# Shaping a minibinder against Holliday junction resolvase

The target is Holliday junction resolvase: MTNFTEITLAMDLSLSSPGFAVLAVCIDNGERKPIILEKSHVKTNPKHSHGARIADIADEIARLMTIYLPQHLVREKGFSRFPAVTQTLFKIVGISDYMAYIHADATVAEISPTSVKKTVAGSGKASKQDVQDAVIRILQIEQADYFANDDESDAAACGIAYLLGKGLIAS

The starting design is a 68-residue minibinder: SEKERRIKALKEAADAVPSMTKAEIKALYDEIAAAFIEFRKTMDDGDELDQEIYNLKLLVLYKLNQAN

Predicted structure:
Amino acid sequence: MTNFTEITLAMDLSLSSPGFAVLAVCIDNGERKPIILEKSHVKTNPKHSHGARIADIADEIARLMTIYLPQHLVREKGFSRFPAVTQTLFKIVGISDYMAYIHADATVAEISPTSVKKTVAGSGKASKQDVQDAVIRILQIEQADYFANDDESDAAACGIAYLLGKGLIAS
Amino acid sequence: SEKERRIKALKEAADAVPSMTKAEIKALYDEIAAAFIEFRKTMDDGDELDQEIYNLKLLVLYKLNQAN
């Protein structure tokens, strides 16, 4: 019987279009390989208040946490040179911390974009395409258009980087 | 026990997933998910049964998410 462990909710957070990936480690005959159980994204309505848009994001986090009961939560560390953009991002970072606490008494790990690229694609200077190609290979995804957008694949990359960095899967 | 019988029946149903439509897999997933919720309400020290139904839930959900 196939067994799943190390259930990981990975998040690429933004106010406009956060992406999510739920990963697991599949154990079969003592072999540990990463798989993707679900991917999703939210497109919030820019005509709505930040509170309404945050509520849509919180609802998706709650849905995934309720279904999968993840053992690990991770987000990609956000950065902007523009203070107003950073302030907005921190609202979403804050809600992800809150949801992790309320649903699982958990904290959310952070991984820098450079570390994700280095860990997943072998170079901190890897292109977005290099990272996406590596995600598809590592997760053994056969469907050519599996990810709806970059936000989903970026979230998956973050989750892979977490699992690799913790030694829960082999490169 | 009744919990053990129900898990066995759901596992047997899950053996047919390769021949199921997406709608049929969804219905099976919903049944397993509901059973998992009910088991958690009455759980004592039955960690093996909890893990069995949880793993079955994830397996069927994984197959559902792969179906077109």

All structures and binding outcomes here are computational predictions, and none has been measured.

## Helix 3 and the target's F4 and Y68

The first candidate changes the binder by Y54V/L59I/L61F and scores below the starting design, which remains the parent sequence. In the parent, Y54 hydrogen-bonds to the backbone of target Y68 and leans on L69, while binder L59 and L61 meet target F4 and Y68, respectively. Valine's side chain cannot make that bond, but the candidate has no reliable predicted placement, so the cause stays open.

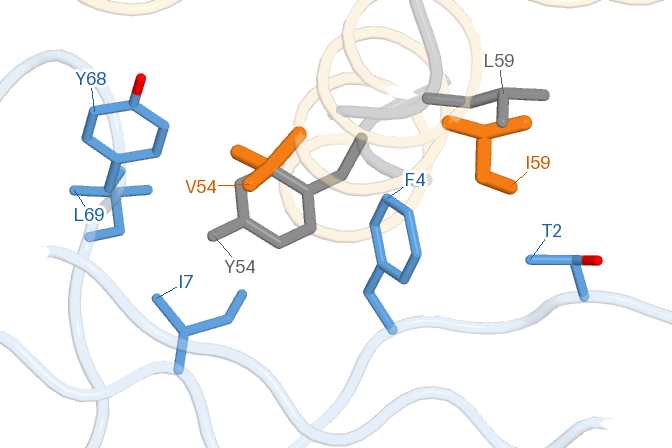
Y54V and L59I near target F4, Y68 and L69, with old side chains in gray, new ones in orange and target residues in blue. Throughout, dashed lines are the polar contacts of just the one model drawn; some don't hold up in repeat predictions, and the text doesn't count them.

F36A/L61K/N65T also scores below the parent sequence. Binder F36 originally rests against target L69, L61 lies against target Y68, and N65 hydrogen-bonds to both that tyrosine and the backbone of target L37. The new arrangement is uncertain, though threonine may be too short to bridge those partners.

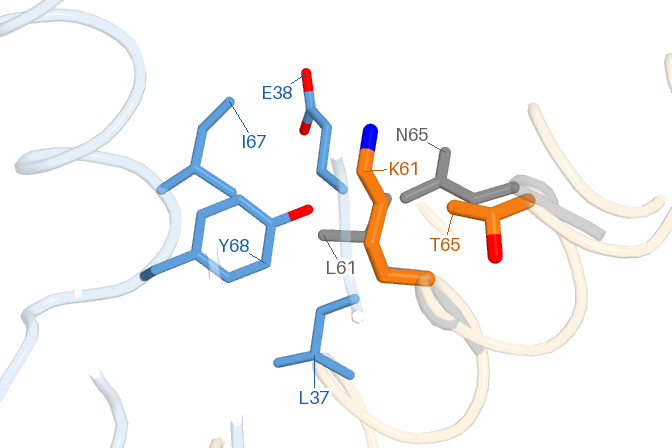
N65T and L61K, laid onto the parent's pose, beside target L37, E38 and Y68.

With F36W/R40E/L58K, the design scores below its parent. Binder F36 and, faintly, R40 touch target L69 in the parent, while L58 nestles among target F4, I7 and Y68. A charged lysine plausibly suits that greasy patch poorly, although the model offers no dependable complex to check.

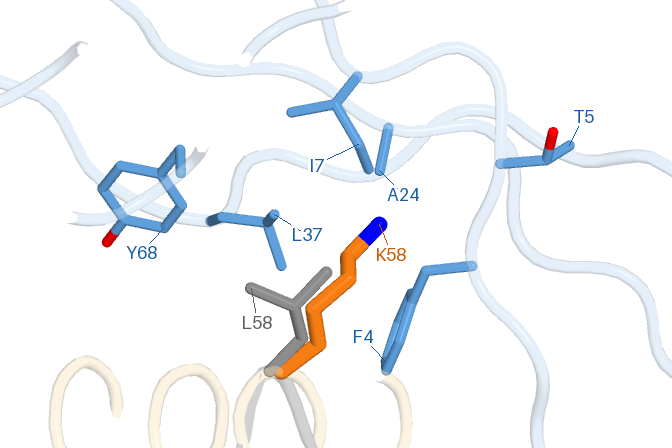
L58K, overlaid on the parent's pose, among target F4, I7, L37 and Y68.

K11I/N55L/L58R scores below the parent sequence too, and its position on the target is unresolved. Binder K11 only grazes target M1, but N55 hydrogen-bonds to target N3 and the backbone of T2 and F4. A leucine side chain cannot supply those bonds, and arginine again brings charge to position 58. Either could contribute.

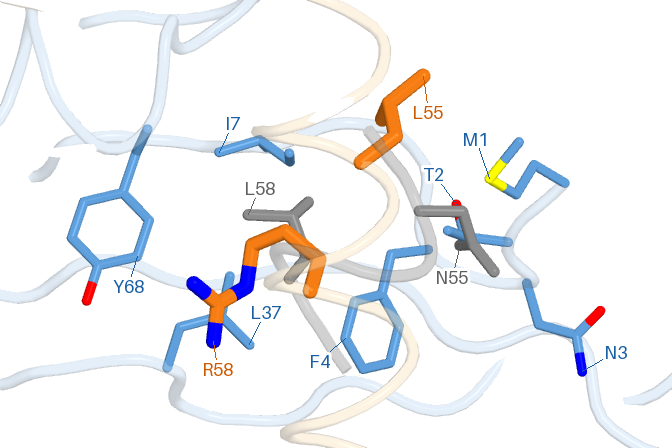
L58R and N55L beside target T2, N3, F4 and Y68.

## Helix 2 and the end of helix 3

The next candidate, R40K/L49E/Q66N, scores far above the parent sequence. Where binder R40 merely brushed target L69, K40 lies against it and hydrogen-bonds to the backbone of target I67. Binder Q66 had no lasting contact, whereas the shorter N66 bonds to the backbone of target I36 and to Y146, also resting against that tyrosine. Position 49 makes no steady contact before or after.

The binder shifts as well. Its Y29 gains hydrogen bonds to target E38 and R63, its Y54 lets go of target Y68 and L69, and its N55 loses the bond to target T2. The new polar contacts probably outweigh these losses, though no single change can take the credit. All three carry forward into the new parent sequence.

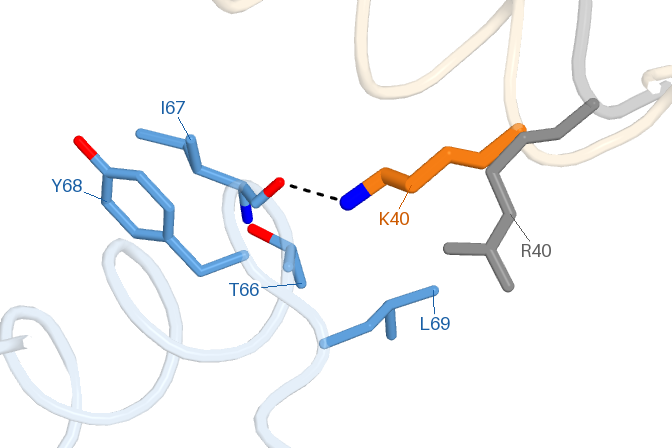
R40K near target T66, I67 and L69, with the old binder laid onto the new pose.

I37F/L58E/Y62R scores far below this new parent. Each change disturbs a largely nonpolar contact: binder I37 with target T66 and I67, L58 with target F4 and Y68, and Y62 with target I35, I36 and L37. No trustworthy pose emerges, but burying charges against such surfaces is likely to be costly.

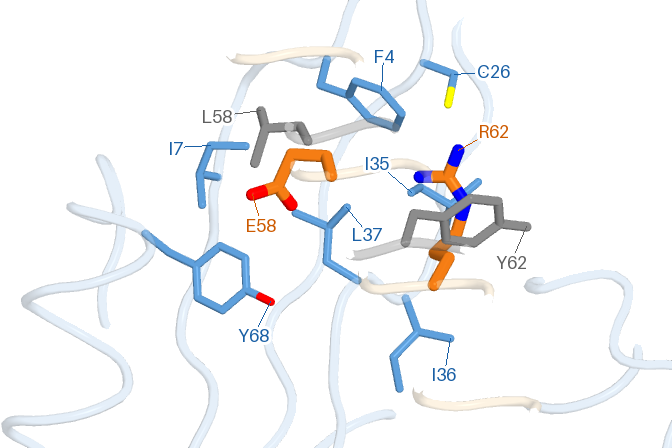
L58E and Y62R, placed on the parent's pose, near target F4, I35, L37 and Y68.

Changing the parent by F36H/N55H/N66Y gives a design that scores far below it. Binder H55 still touches target N3, and Y66 still touches target Y146, but the hydrogen bonds of both asparagines are gone. Binder residue 36 moves from target I67 to T66, and binder I37 and K40 also lose their hold on I67. Larger rings seem a poor substitute for small, well-placed amides.

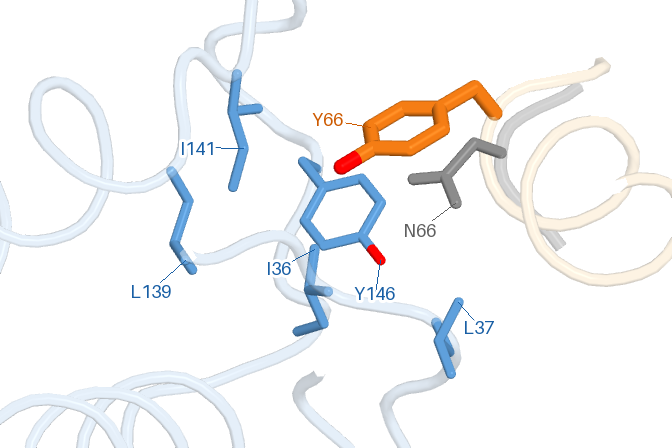
N66Y beside target I36, L37 and Y146.

A33V/I37Q/K40Y scores far below the parent sequence. Binder V33 keeps alanine's contact with target I67, and Y40 preserves both the backbone bond to I67 and the contact with target L69. Binder Q37, however, loses isoleucine's packing against target T66 and I67, which makes this polar replacement a reasonable suspect. Elsewhere, binder N55 drops its bond to target N3, while Y54 regains one to the backbone of target Y68.

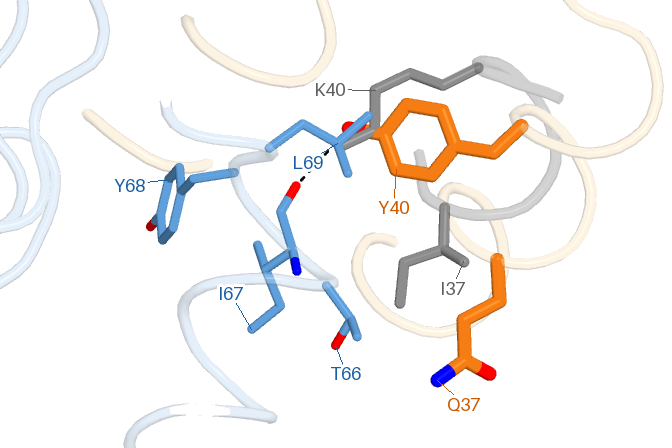
K40Y and I37Q facing target T66, I67, Y68 and L69.

For I37L/Y62R/N66D, the score falls far below the parent's. The complex cannot be modelled reliably, leaving only chemical clues. Arginine replaces the binder ring that covers target I35, I36 and L37, and aspartate lacks the hydrogen-bond donor that N66 can offer the backbone of target I36. Leucine keeps position 37 nonpolar but alters its shape.

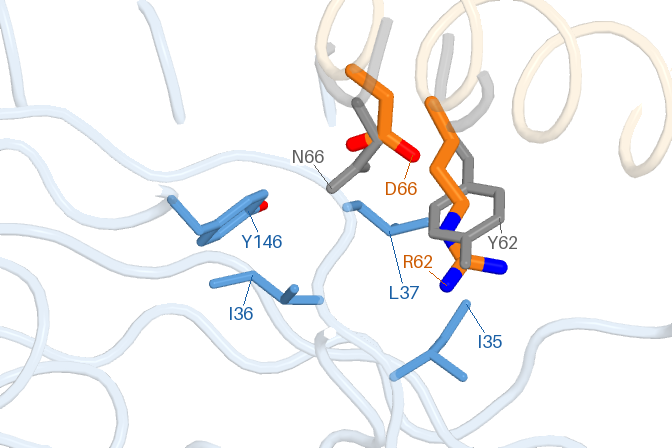
Y62R and N66D near target I35, I36, L37 and Y146.

I37S/K40R/L59V, which restores the original arginine at position 40, scores far below the parent sequence. Binder R40 touches target L69 but loses lysine's backbone bond to I67. The smaller S37 reaches only target T66, and V59 just skims target F4. A few contacts form elsewhere, including binder F36 with target Y68, but others fade at target I36 and Y146, and the exchange appears unfavorable.

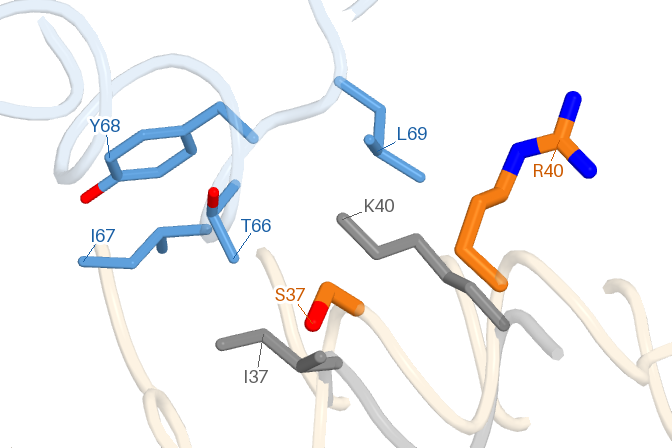
K40R and I37S alongside target T66, I67 and L69.

## Along helix 3 to the binder's tail

F36M/I37W/L58G scores far below its parent, with no clear docking arrangement. Glycine removes the binder side chain that meets target F4 and Y68, and it tends to loosen helices. Tryptophan may also crowd target T66 and I67, next to where methionine replaces the F36 ring. These effects cannot be separated here.

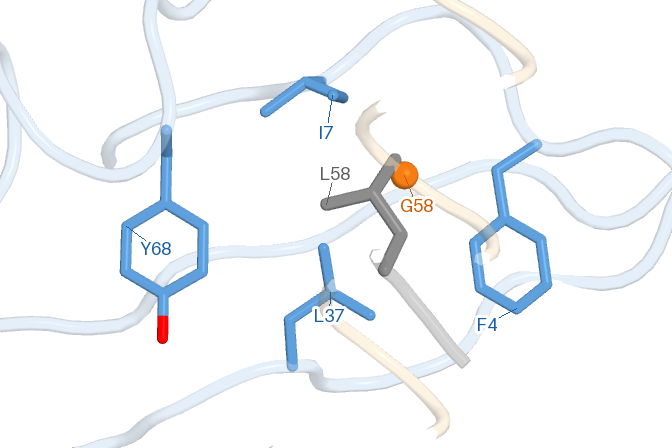
L58G among target F4, I7, L37 and Y68.

The candidate carrying F36Y/E52T/L58S also scores far below the parent sequence. The binder settles into a different pose, with Y36 against target L69 instead of I67. Its T52 loses glutamate's contact with target M1, and S58 makes only glancing contact around target F4. Serine is probably too small and polar to fill leucine's place.

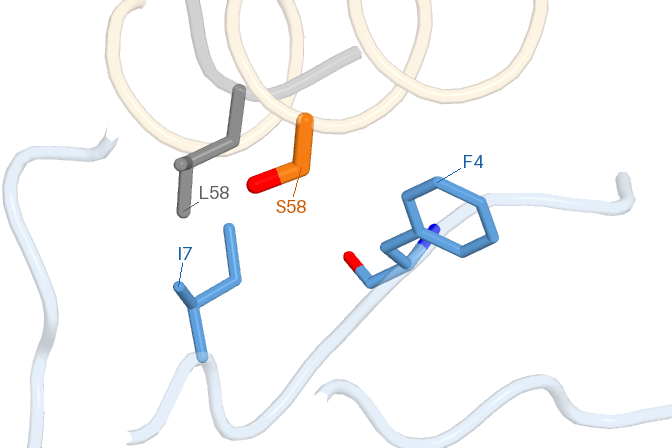
L58S near target F4 and I7, with the old binder superimposed on the new pose.

L59A/N66R/N68D scores far below the parent. Binder A59 still meets target F4, but R66 trades asparagine's bonds to target I36 and Y146 for faint contacts around target L139 to Y146. Binder D68 loses a marginal touch on target Q143, and E52 leaves target M1. The missing bonds at position 66 are the most visible loss and a plausible cause.

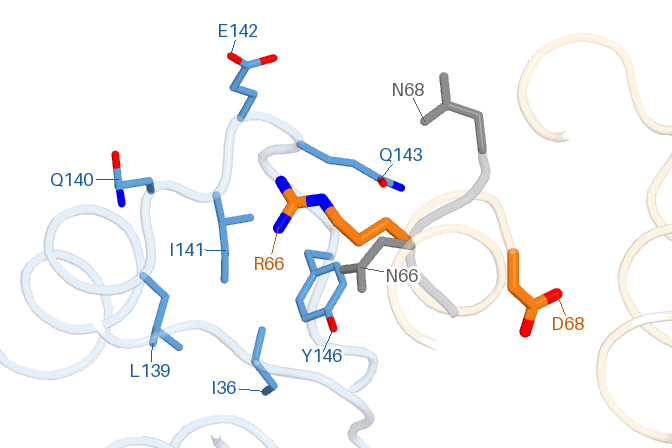
N66R and N68D beside target I36, Q143 and Y146.

With F36M/E52N/Y62S, the score lands far below that of the parent sequence. Binder M36 and N52 keep their respective partners, target I67 and M1. Binder S62 even gains a backbone bond to target I36, but of the residues tyrosine covered, it rests only against L37. Binder K40 and N66 lose their backbone bonds too, suggesting that the new bond is poor compensation.

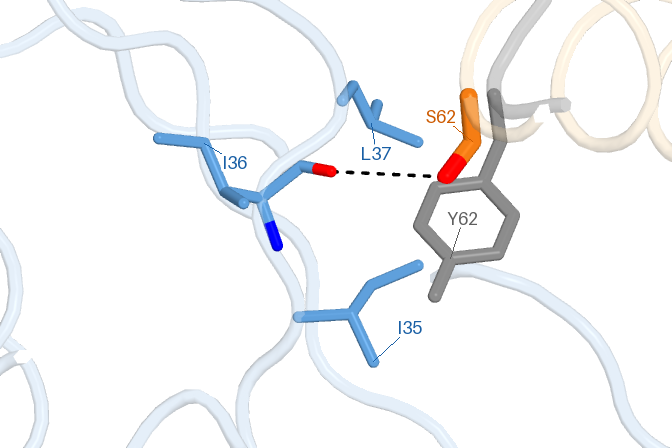
Y62S next to target I35, I36 and L37.

A33V/L58R/N68S scores far below the parent and cannot be placed with confidence. Valine at binder position 33 kept its contact with target I67 earlier, and N68 hardly reaches target Q143. Suspicion therefore falls on putting arginine where leucine meets target F4 and Y68, though valine's earlier appearance also came in a lower-scoring candidate.

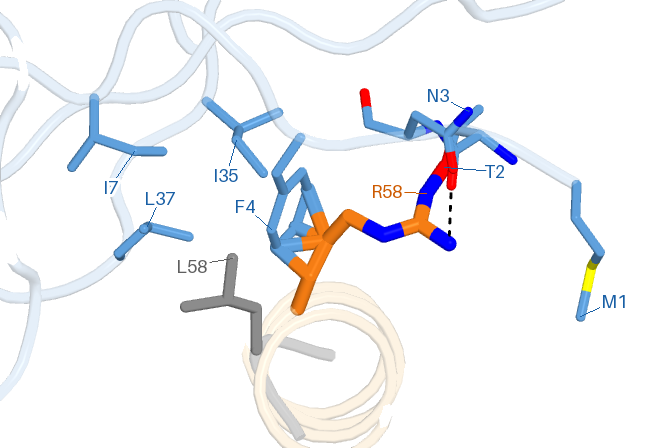
L58R near target F4, I7, I35 and L37.

R5K/Y54R/K57F scores far above the parent sequence. Since the earlier shift, binder Y54 has only brushed target F4 and I7, whereas R54 hydrogen-bonds to the backbone of F4. Arginine's reach and hydrogen-bond donors may suit this stretch of main chain. Binder L58 also adds a contact with target L37. Positions 5 and 57 have no persistent target contact before or after, so the contacts cannot explain any part they play. All three changes join the parent sequence.

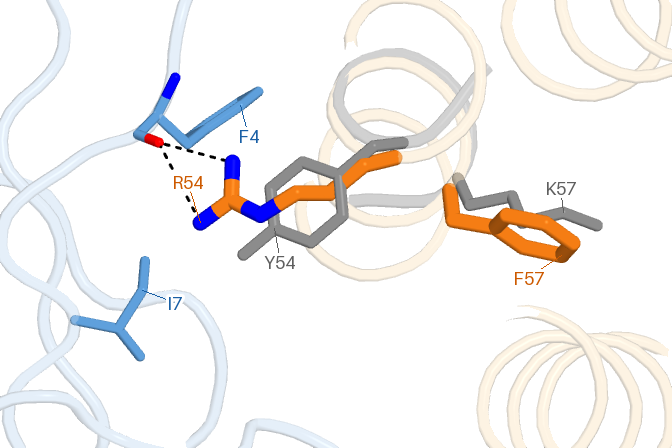
Y54R and K57F with target F4 and I7.

Against this updated parent, L58M/L61T/N65K scores far below. All three original binder residues converge on target Y68. L58 also meets target F4 and L37, while N65 bonds to the tyrosine and the backbone of L37 and lies against target E38. The candidate's pose is uncertain, but the changes plausibly upset both packing and hydrogen bonding around that ring.

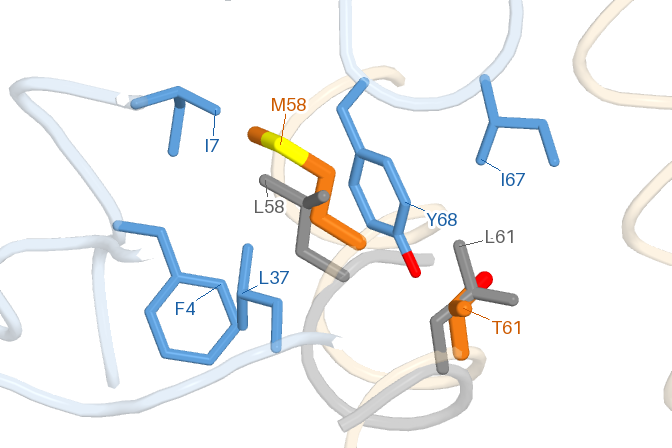
L58M and L61T around target F4, L37 and Y68.

## The whole interface

The best design combines R40K/L49E/Q66N with R5K/Y54R/K57F. It scores far above the starting design, and its interface is predicted with confidence.

Its sequence is: SEKEKRIKALKEAADAVPSMTKAEIKALYDEIAAAFIEFKKTMDDGDEEDQEIRNLFLLVLYKLNNAN

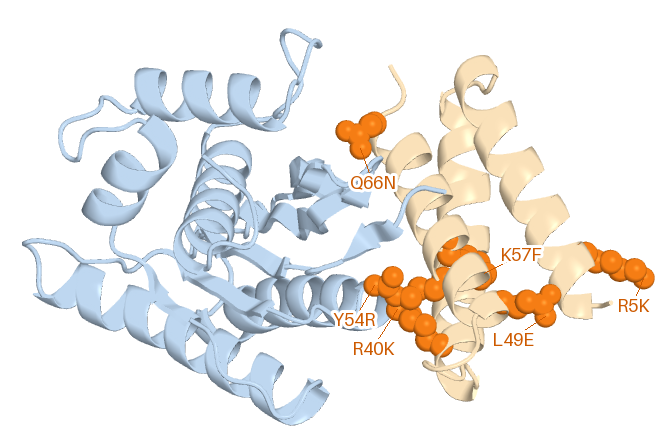
The final complex, with the target in pale blue, the binder in pale orange and side chains that differ from the start as orange spheres.

## What this target wants from a binder

Because the changes come in groups, preferences at single positions are inferences. The predictions favor a nonpolar core on binder helix 3: leucines at 58, 59 and 61 against the patch formed by target F4, L37 and Y68, and a tyrosine ring at 62 across target I35 to L37. On helix 2, they favor A33, F36 and I37 gathered around target I67.

Around this core, they favor polar side chains that reach the target's backbone: lysine at 40 for target T66 and I67, arginine at 54 and asparagine at 55 for target F4, and asparagines at 65 and 66 for target L37 and I36. Those asparagines also bond to target N3, Y68 and Y146, respectively, while binder Y29 bonds to target E38 and R63.

The predictions argue against charged or very small residues at binder position 58, losing the ring at 62, and replacing the isoleucine at 37 or the asparagines at 55, 65 and 66. Designs fare best in the model when they keep the nonpolar core intact and add hydrogen bonds from positions that previously made little contact.